# Substitutions in a minibinder against Leptospira thymidylate kinase

The starting design was a 76-residue helical minibinder, placed against the C-terminal helix and nearby N-terminal residues of thymidylate kinase from Leptospira borgpetersenii serovar Hardjo-bovis. All structures and binding effects were computed, and none was measured.

Target: MKIEKPIFVVFEGIDGSGKSTLCKSLTEKLTERGIPSVNFTEPTNFETGKYLRKFLRGEIDLERKEQIDAFLNDREESLRQNILPSLESGKNVLLDRYMYSTAAYQSGDDLLPETIIEKNLKKNFKIPDLLFYLDLNPAIALERLSQRKENKERFETLAQLEKIRSAYNRILPKETIRIDGVKGPDEIVQECLEIFLRNFNRKFL

Starting design: MSEEVKRLIEALTRLIEELEEGGGEADPEVVEEAVNAFVELILEGPAKYGRAAIQAADNSEDRLEFARRLLAFLQS

Computed backbone of the complex, before any changes:
């Protein structure tokens, strides 16, 4: 039996859920313990990701099909330049947003989140070993967002966050690890660290 | 020696015995205790135990070889 060392971990949640902080903190905690780890975000900082960030900031408009195609293209670059090389080098990868975000955020009356996730699966994109979902009440998430930002981005209204949360619930796999986003940040990081280490160590034993 | 190290040494010794006698298979409860002891050591111990785990994994082709290398490190 061959031992598989590095794992691919994904973090999902609505804006304001604490997802980015968790991803970075967990990476730091693993590195402090001698476990090589790196974190990334989608959209990336590559040209494909910079294009999407203009859309998210409201600087350009894209039709839904164009949004989905742009996310798929950026995800190809994320895998090619960030995720796969890091895993091959022996580092665990902790990724802030993945195909589940595209399905939740880019769905609407004319395109179901299930259809969008199927498009990503047909690309044979790597499936994460662990998927964390920070579940947070949209009203609380919106309150957190209003305290932190000078400029609004797309998907930052209560109605939009409620729709996105509902879409997540429709498409997240059964094995998704659901974390209560109301818990304190240190408690959440510790809980996820224990789950990570159990999954990681079980691959050796 | 810390309690966490002692716990893992004991768990790995038992696991190795079962893997050797069972042709690469062990009682799931013995495996689970080794995993639990290992998680606790990495959580509470210094970084050298995480590094030792990675080094043992890099130099091992199966779980028995991994367990033996990790045990040897803990006992050194």
């Amino acid at each position: 039996m061959k031992i598989e060392k590095p794992i691919f971990v994904v973090f999902e949640g609505i804006d304001g859920s604490g997802k980015s902080t968790l991803c970075k903190s967990l990476t730091e905690k693993l590195t402090e313990r001698g476990i090589p780890s790196v974190n990334f975000t989608e959209p990336t900082n590559f040209e494909t990701g910079k294009y999407l960030r203009k859309f998210l900031r409201g600087e350009i408009d894209l039709e839904r099909k164009e949004q989905i195609d742009a996310f798929l293209n950026d995800r190809e670059e994320s895998l090619r330049q960030n995720i796969l090389p890091s895993l091959e080098s022996g580092k665990n990868v902790l990724l802030d947003r993945y195909m589940y975000s595209t399905a939740a955020y880019q769905s609407g009356d004319d395109l179901l989140p299930e259809t969008i996730i199927e498009k990503n699966l047909k690309k044979n994109f790597k499936i994460p070993d662990l998927l964390f979902y920070l579940d947070l009440n949209p009203a609380i998430a919106l309150e957190r967002l209003s305290q932190r930002k000078e400029n609004k981005e797309r998907f930052e209204t209560l109605a939009q966050l409620e729709k996105i949360r509902s879409a997540y619930n429709r498409i997240l796999p059964k094995e998704t690890i659901r974390i209560d986003g109301v818990k304190g940040p240190d408690e959440i990081v510790q809980e996820c660290l224990e789950i990570f280490l159990r999954n990681f160590n079980r691959k050796f034993l | 020696m810390s309690e966490e190290v002692k716990r893992l040494i004991e768990a790995l010794t038992r696991l190795i015995e079962e893997l050797e006698e069972g042709g690469g298979e062990a009682d799931p409860e013995v495996v689970e205790e080794a995993v639990n002891a290992f998680v606790e050591l990495i959580l509470e111990g210094p970084a050298k135990y995480g590094r030792a785990a990675i080094q043992a994994a890099d130099n091992s082709e199966d779980r028995l070889e991994f367990a033996r290398r990790l045990l040897a490190f803990l006992q050194s």

Binder helix 2 lay along the target's L193 to L205 stretch and reached target R33. Helix 3 met target K5, R33, G34, P36, F200 and F204, while helix 4 covered the target's C-terminus. Each design was compared with the reference, the best design up to that point. All substitutions were in the binder.

## 1. F38→S + R63→Y

Computed binding fell sharply with F38→S + R63→Y. F38 had rested against target N201, and R63 had hydrogen-bonded to the backbone of target L205. No reliable pose emerged, leaving the cause unresolved.

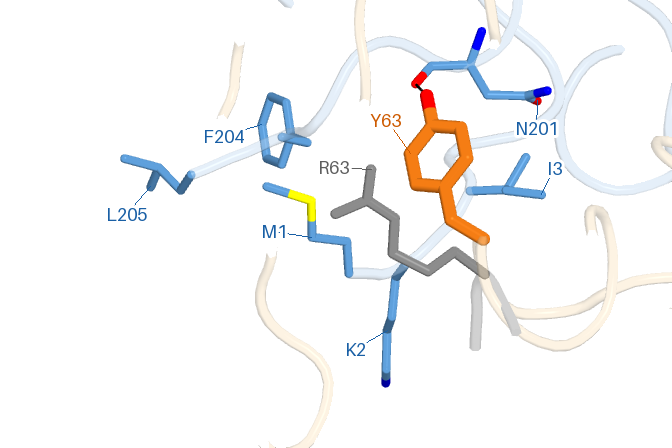
R63→Y near target M1, F204 and L205, with the old side chain gray, the new one orange and target residues blue. Here and below, any dashes link polar atoms that lie close in one sampled model; some don't hold up in repeat predictions, and the text doesn't count them.

## 2. I54→R + R63→E

I54→R + R63→E lowered computed binding. R54 kept contact with target P36 and F200 but lost K5, possibly through charge repulsion. E63 touched target F204 but gave up the L205 hydrogen bond, and binder E32 lost its salt bridge to target R202.

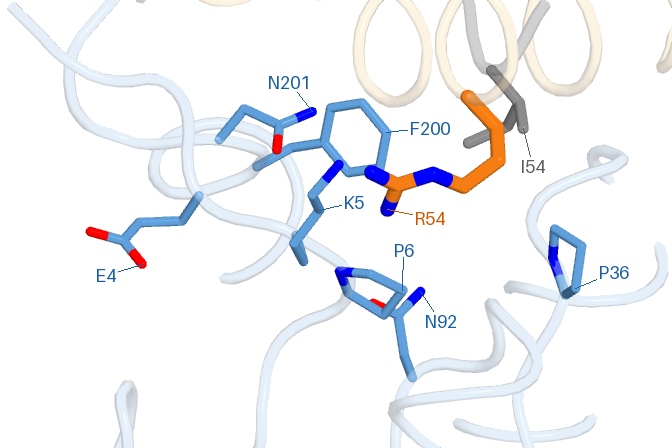
I54→R near target K5, P36 and F200.

## 3. V39→T + E61→D

With V39→T + E61→D, computed binding went up. Threonine, similar to valine in shape, kept the packing against target L197 and R198 and added a hydrogen bond to N201. Loop position 61 only grazed the target before and after, making T39 the likelier contributor. Both substitutions entered the reference.

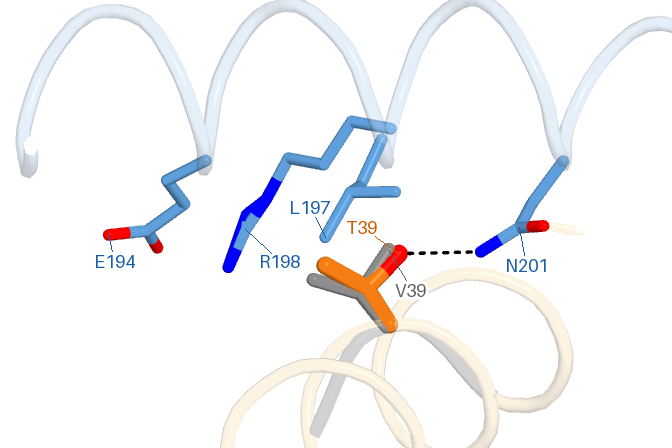
V39→T beside target L197, R198 and N201.

## 4. F38→N + I54→V

F38→N + I54→V left computed binding about level. N38 lost contact with target L205 but hydrogen-bonded to N201, while V54 kept target P36 and exchanged K5 and F200 for I35. Gains and losses may have balanced, and the reference stayed.

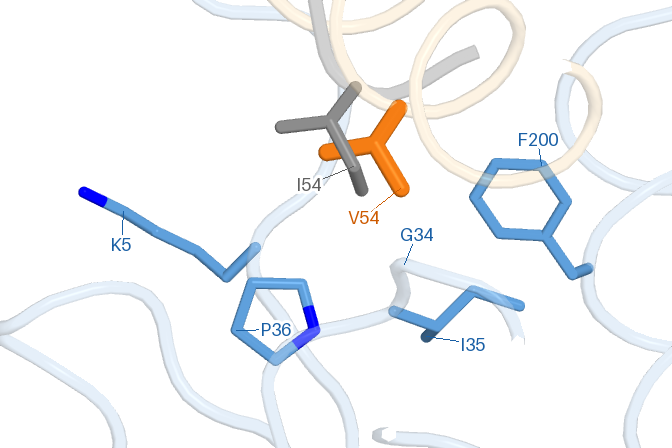
I54→V near target I35, P36 and F200.

## 5. A34→V + F66→L

A large drop in computed binding followed A34→V + F66→L. V34 moved into closer contact with target L205, but L66 kept only target I3 and F204, and binder L15 also lost L205. The smaller leucine may have covered this hydrophobic terminus less well than the aromatic ring.

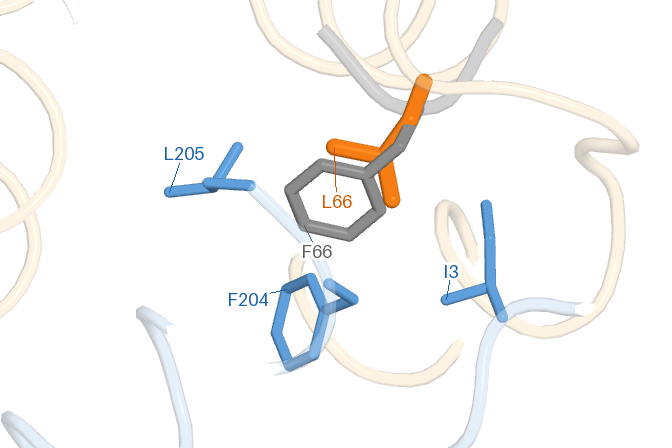
F66→L beside target I3, F204 and L205.

## 6. T39→E + R51→Q

T39→E + R51→Q sent computed binding far down, with no dependable pose. The pair removed the hydroxyl that bonded to target N201 and the arginine lying against target G34. A carboxylate may have been poorly suited to the spot beside target L197.

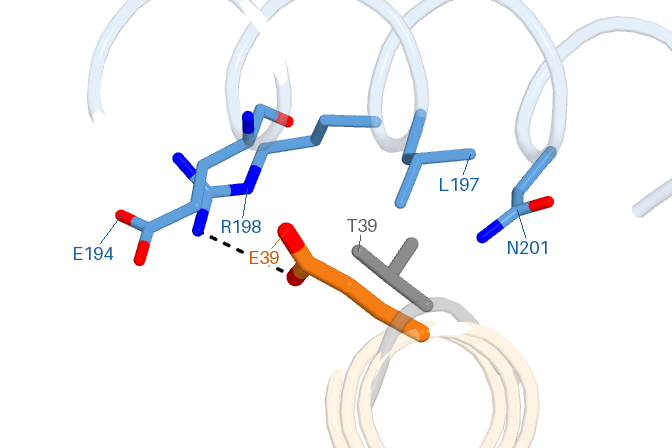
T39→E near target L197, R198 and N201.

## 7. V31→I + I42→R + R51→L

Computed binding dropped steeply for V31→I + I42→R + R51→L, and the binder could not be placed with confidence. V31 had been peripheral and R51 had touched target G34, whereas I42 had sat against target R33 and L197. Arginine there would put a positive charge beside both another arginine and a hydrophobic surface, a plausible mismatch.

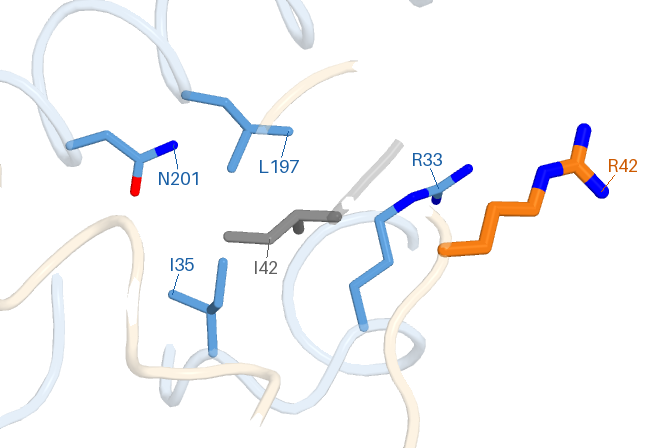
I42→R laid onto the earlier design's pose, near target R33, I35 and L197.

## 8. I42→W + L43→T

I42→W + L43→T greatly reduced computed binding. W42 extended its contacts to target I35, F200 and N201, but T43 lost the packing on target L193, E194 and L197. Both kept their backbone hydrogen bonds to target R33. Tryptophan may have crowded the site, or threonine may have left a hydrophobic patch uncovered.

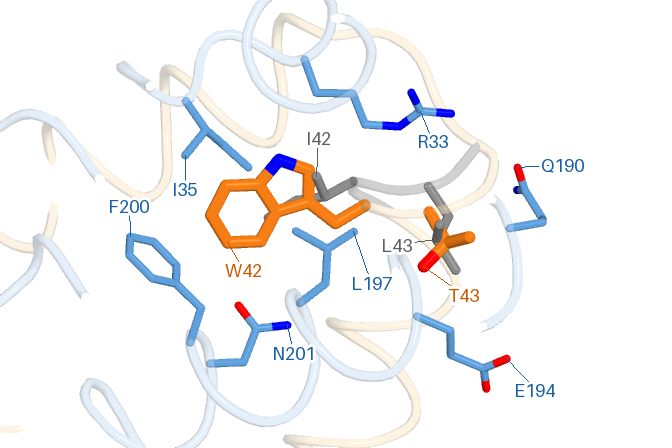
I42→W + L43→T among target R33, I35, E194, L197 and F200.

## 9. N36→D + F38→L + A47→P

Computed binding rose with N36→D + F38→L + A47→P. N36 had only brushed target R198 in the reference, whereas D36 formed a salt bridge with it. L38 kept target N201 but lost L205, which binder A34 now contacted. P47 stayed against target R33, early in helix 3, where proline is often tolerated. The charge pair offered a likely explanation, though it was not tested alone. All three substitutions were carried forward.

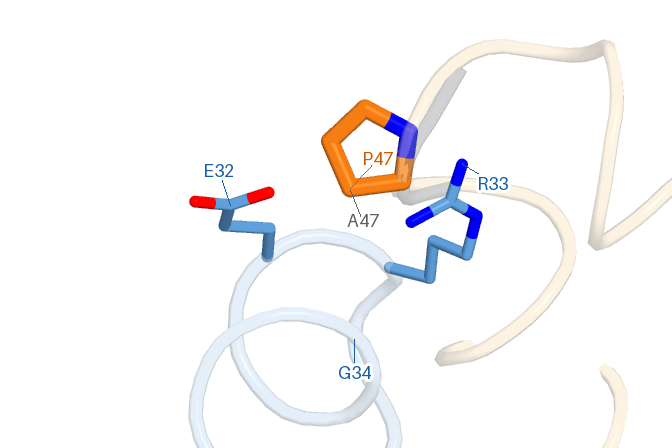
A47→P beside target E32, R33 and G34.

## 10. L43→F + S60→F

L43→F + S60→F made little difference to computed binding and was not adopted. F43 preserved leucine's contacts and also reached target Q190, suggesting room for a larger hydrophobic group. Loop position 60 remained at the margin of the interface.

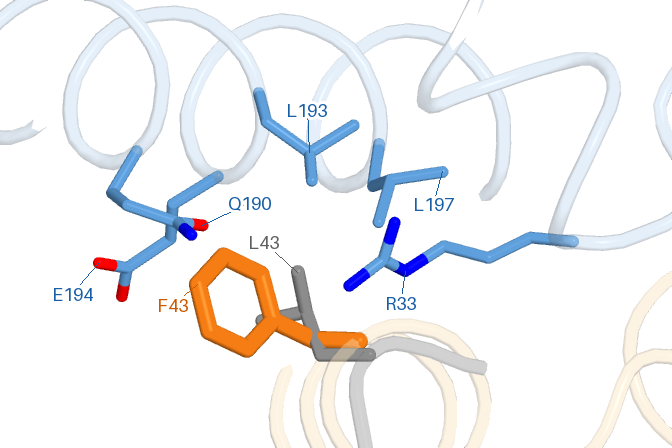
L43→F near target Q190, L193, E194 and L197.

## 11. A34→K + R63→E + F66→L

For A34→K + R63→E + F66→L, computed binding went down heavily. K34 withdrew from target L205, E63 lost its hydrogen bond and all stable target contact, and L66 lost target F204. Together these changes probably loosened the hold on the target's C-terminus.

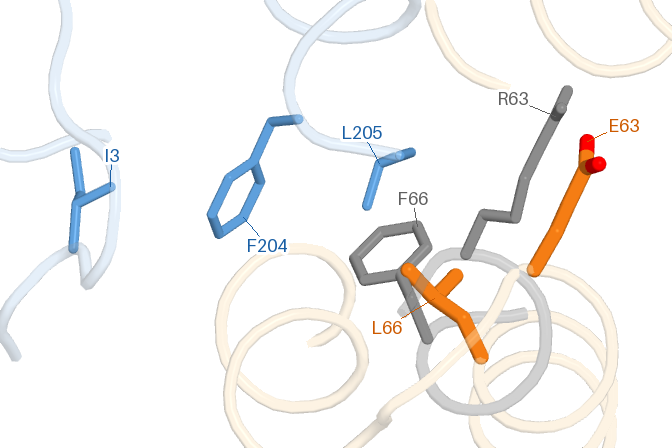
F66→L + R63→E near target I3, F204 and L205.

## 12. V35→Y + R51→L

V35→Y + R51→L caused a steep decline in computed binding. Y35 kept target R202 and L205 but lost R198, while L51 kept target G34 and added M1. Binder A34 and I54 lost target L205 and P36, respectively, so the bulky tyrosine or the missing arginine may have shifted the fit.

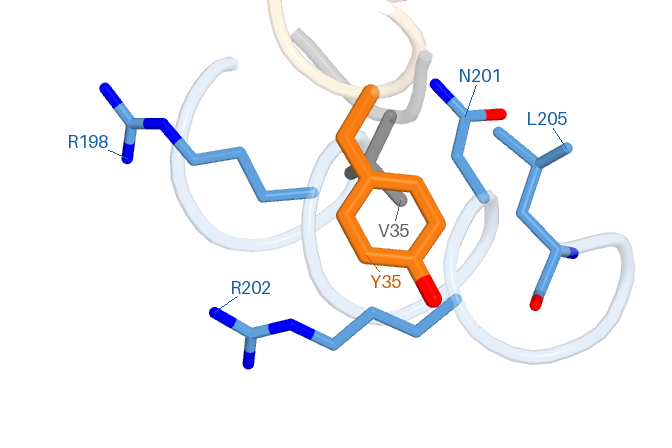
V35→Y beside target R198, R202 and L205.

## 13. L38→V + R51→I + D58→H

Computed binding decreased with L38→V + R51→I + D58→H. V38 and I51 retained target N201 and G34, respectively, but H58 lost the salt bridge to target K5. Binder I54 again left target P36, this time for M1 and I3. The contacts did not single out a cause.

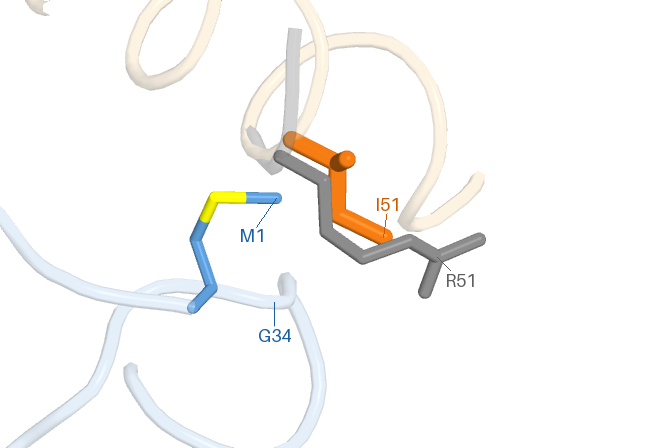
R51→I near target M1 and G34.

## 14. I54→V + Q55→E

After I54→V + Q55→E, computed binding was essentially unchanged, as was the reference. V54 kept target I35, P36 and F200 and added K5, so a smaller branched side chain appeared sufficient. Position 55 made no lasting target contact in either form.

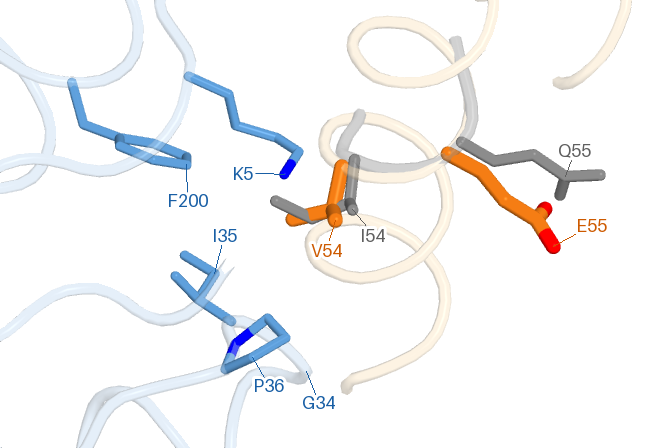
I54→V + Q55→E near target K5, I35, P36 and F200.

## 15. A34→F + D58→E

A34→F + D58→E held computed binding roughly steady and was not retained. F34 stayed against target L205, while E58 lost the salt bridge to target K5. That bridge was either dispensable or offset by other changes, such as new packing of binder V31 and L38 on target L205 and F204.

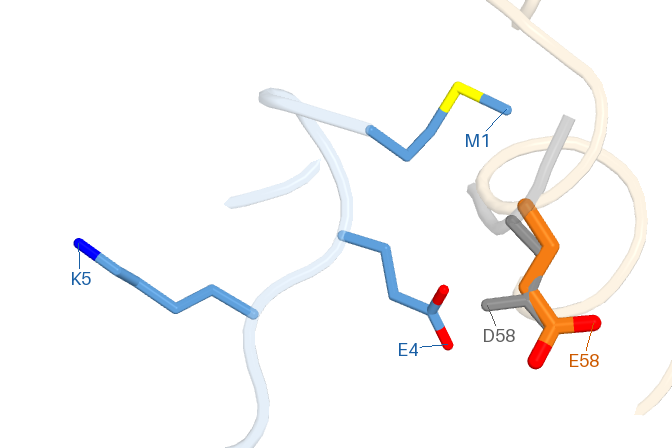
D58→E near target M1, E4 and K5.

## 16. P47→S + A57→L

Computed binding hardly moved with P47→S + A57→L, so the reference stood. S47 still touched target R33, suggesting that proline was not essential. L57 added target F200 to its K5 and F204 contacts, but binder R63 lost its packing on target L205.

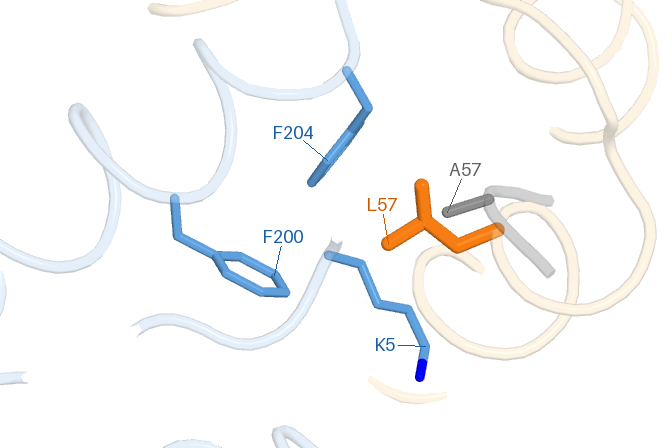
A57→L beside target K5, F200 and F204.

## 17. A34→R + I42→L

A34→R + I42→L brought computed binding down sharply and yielded no trustworthy pose. A34 had contacted target L205, and I42 had fitted among target R33, I35 and L197. Either the added charge or the altered branching could have been responsible.

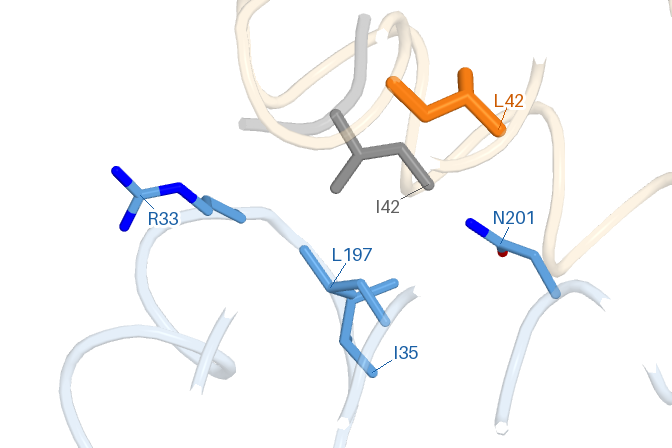
I42→L laid onto the earlier design's pose, near target R33, I35 and L197.

## The best design and what the target favors

Design 9 was the best overall, carrying N36→D + F38→L + V39→T + A47→P + E61→D. Its computed binding was far above that of the starting design, and its interface was predicted with confidence.

Final design: MSEEVKRLIEALTRLIEELEEGGGEADPEVVEEAVDALTELILEGPPKYGRAAIQAADNSDDRLEFARRLLAFLQS

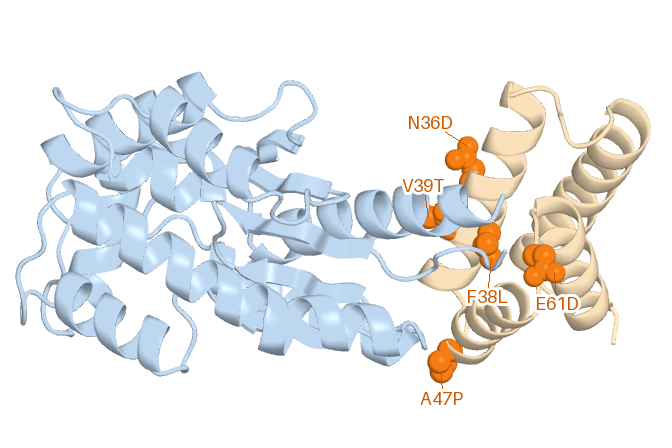
The final complex, with the target pale blue, the binder pale orange and side chains that differ from the start shown as orange spheres.

Because substitutions were always combined, individual preferences remained inferences. The predictions favored a hydrophobic center on binder helix 2, with I42 against target R33, I35 and L197, and leucine or phenylalanine at 43 over target L193 and L197. Alongside it they favored compact V35, T39 hydrogen-bonding to target N201, and acidic E32 and D36 paired with target R202 and R198. On helix 3, isoleucine or valine at 54 suited target P36 and F200. At the target's C-terminus, the predictions favored aromatic F66 over F204 and L205, with R63 bonding to the L205 backbone.

Binder positions 38, 47, 55, 57, 58 and 60 tolerated some variation. Every design that replaced I42, R51, R63 or F66 had lower computed binding, so the predictions favored keeping them. They also argued against a positive charge at 34 or 54, tyrosine at 35, glutamate at 39 and a small polar side chain at 43.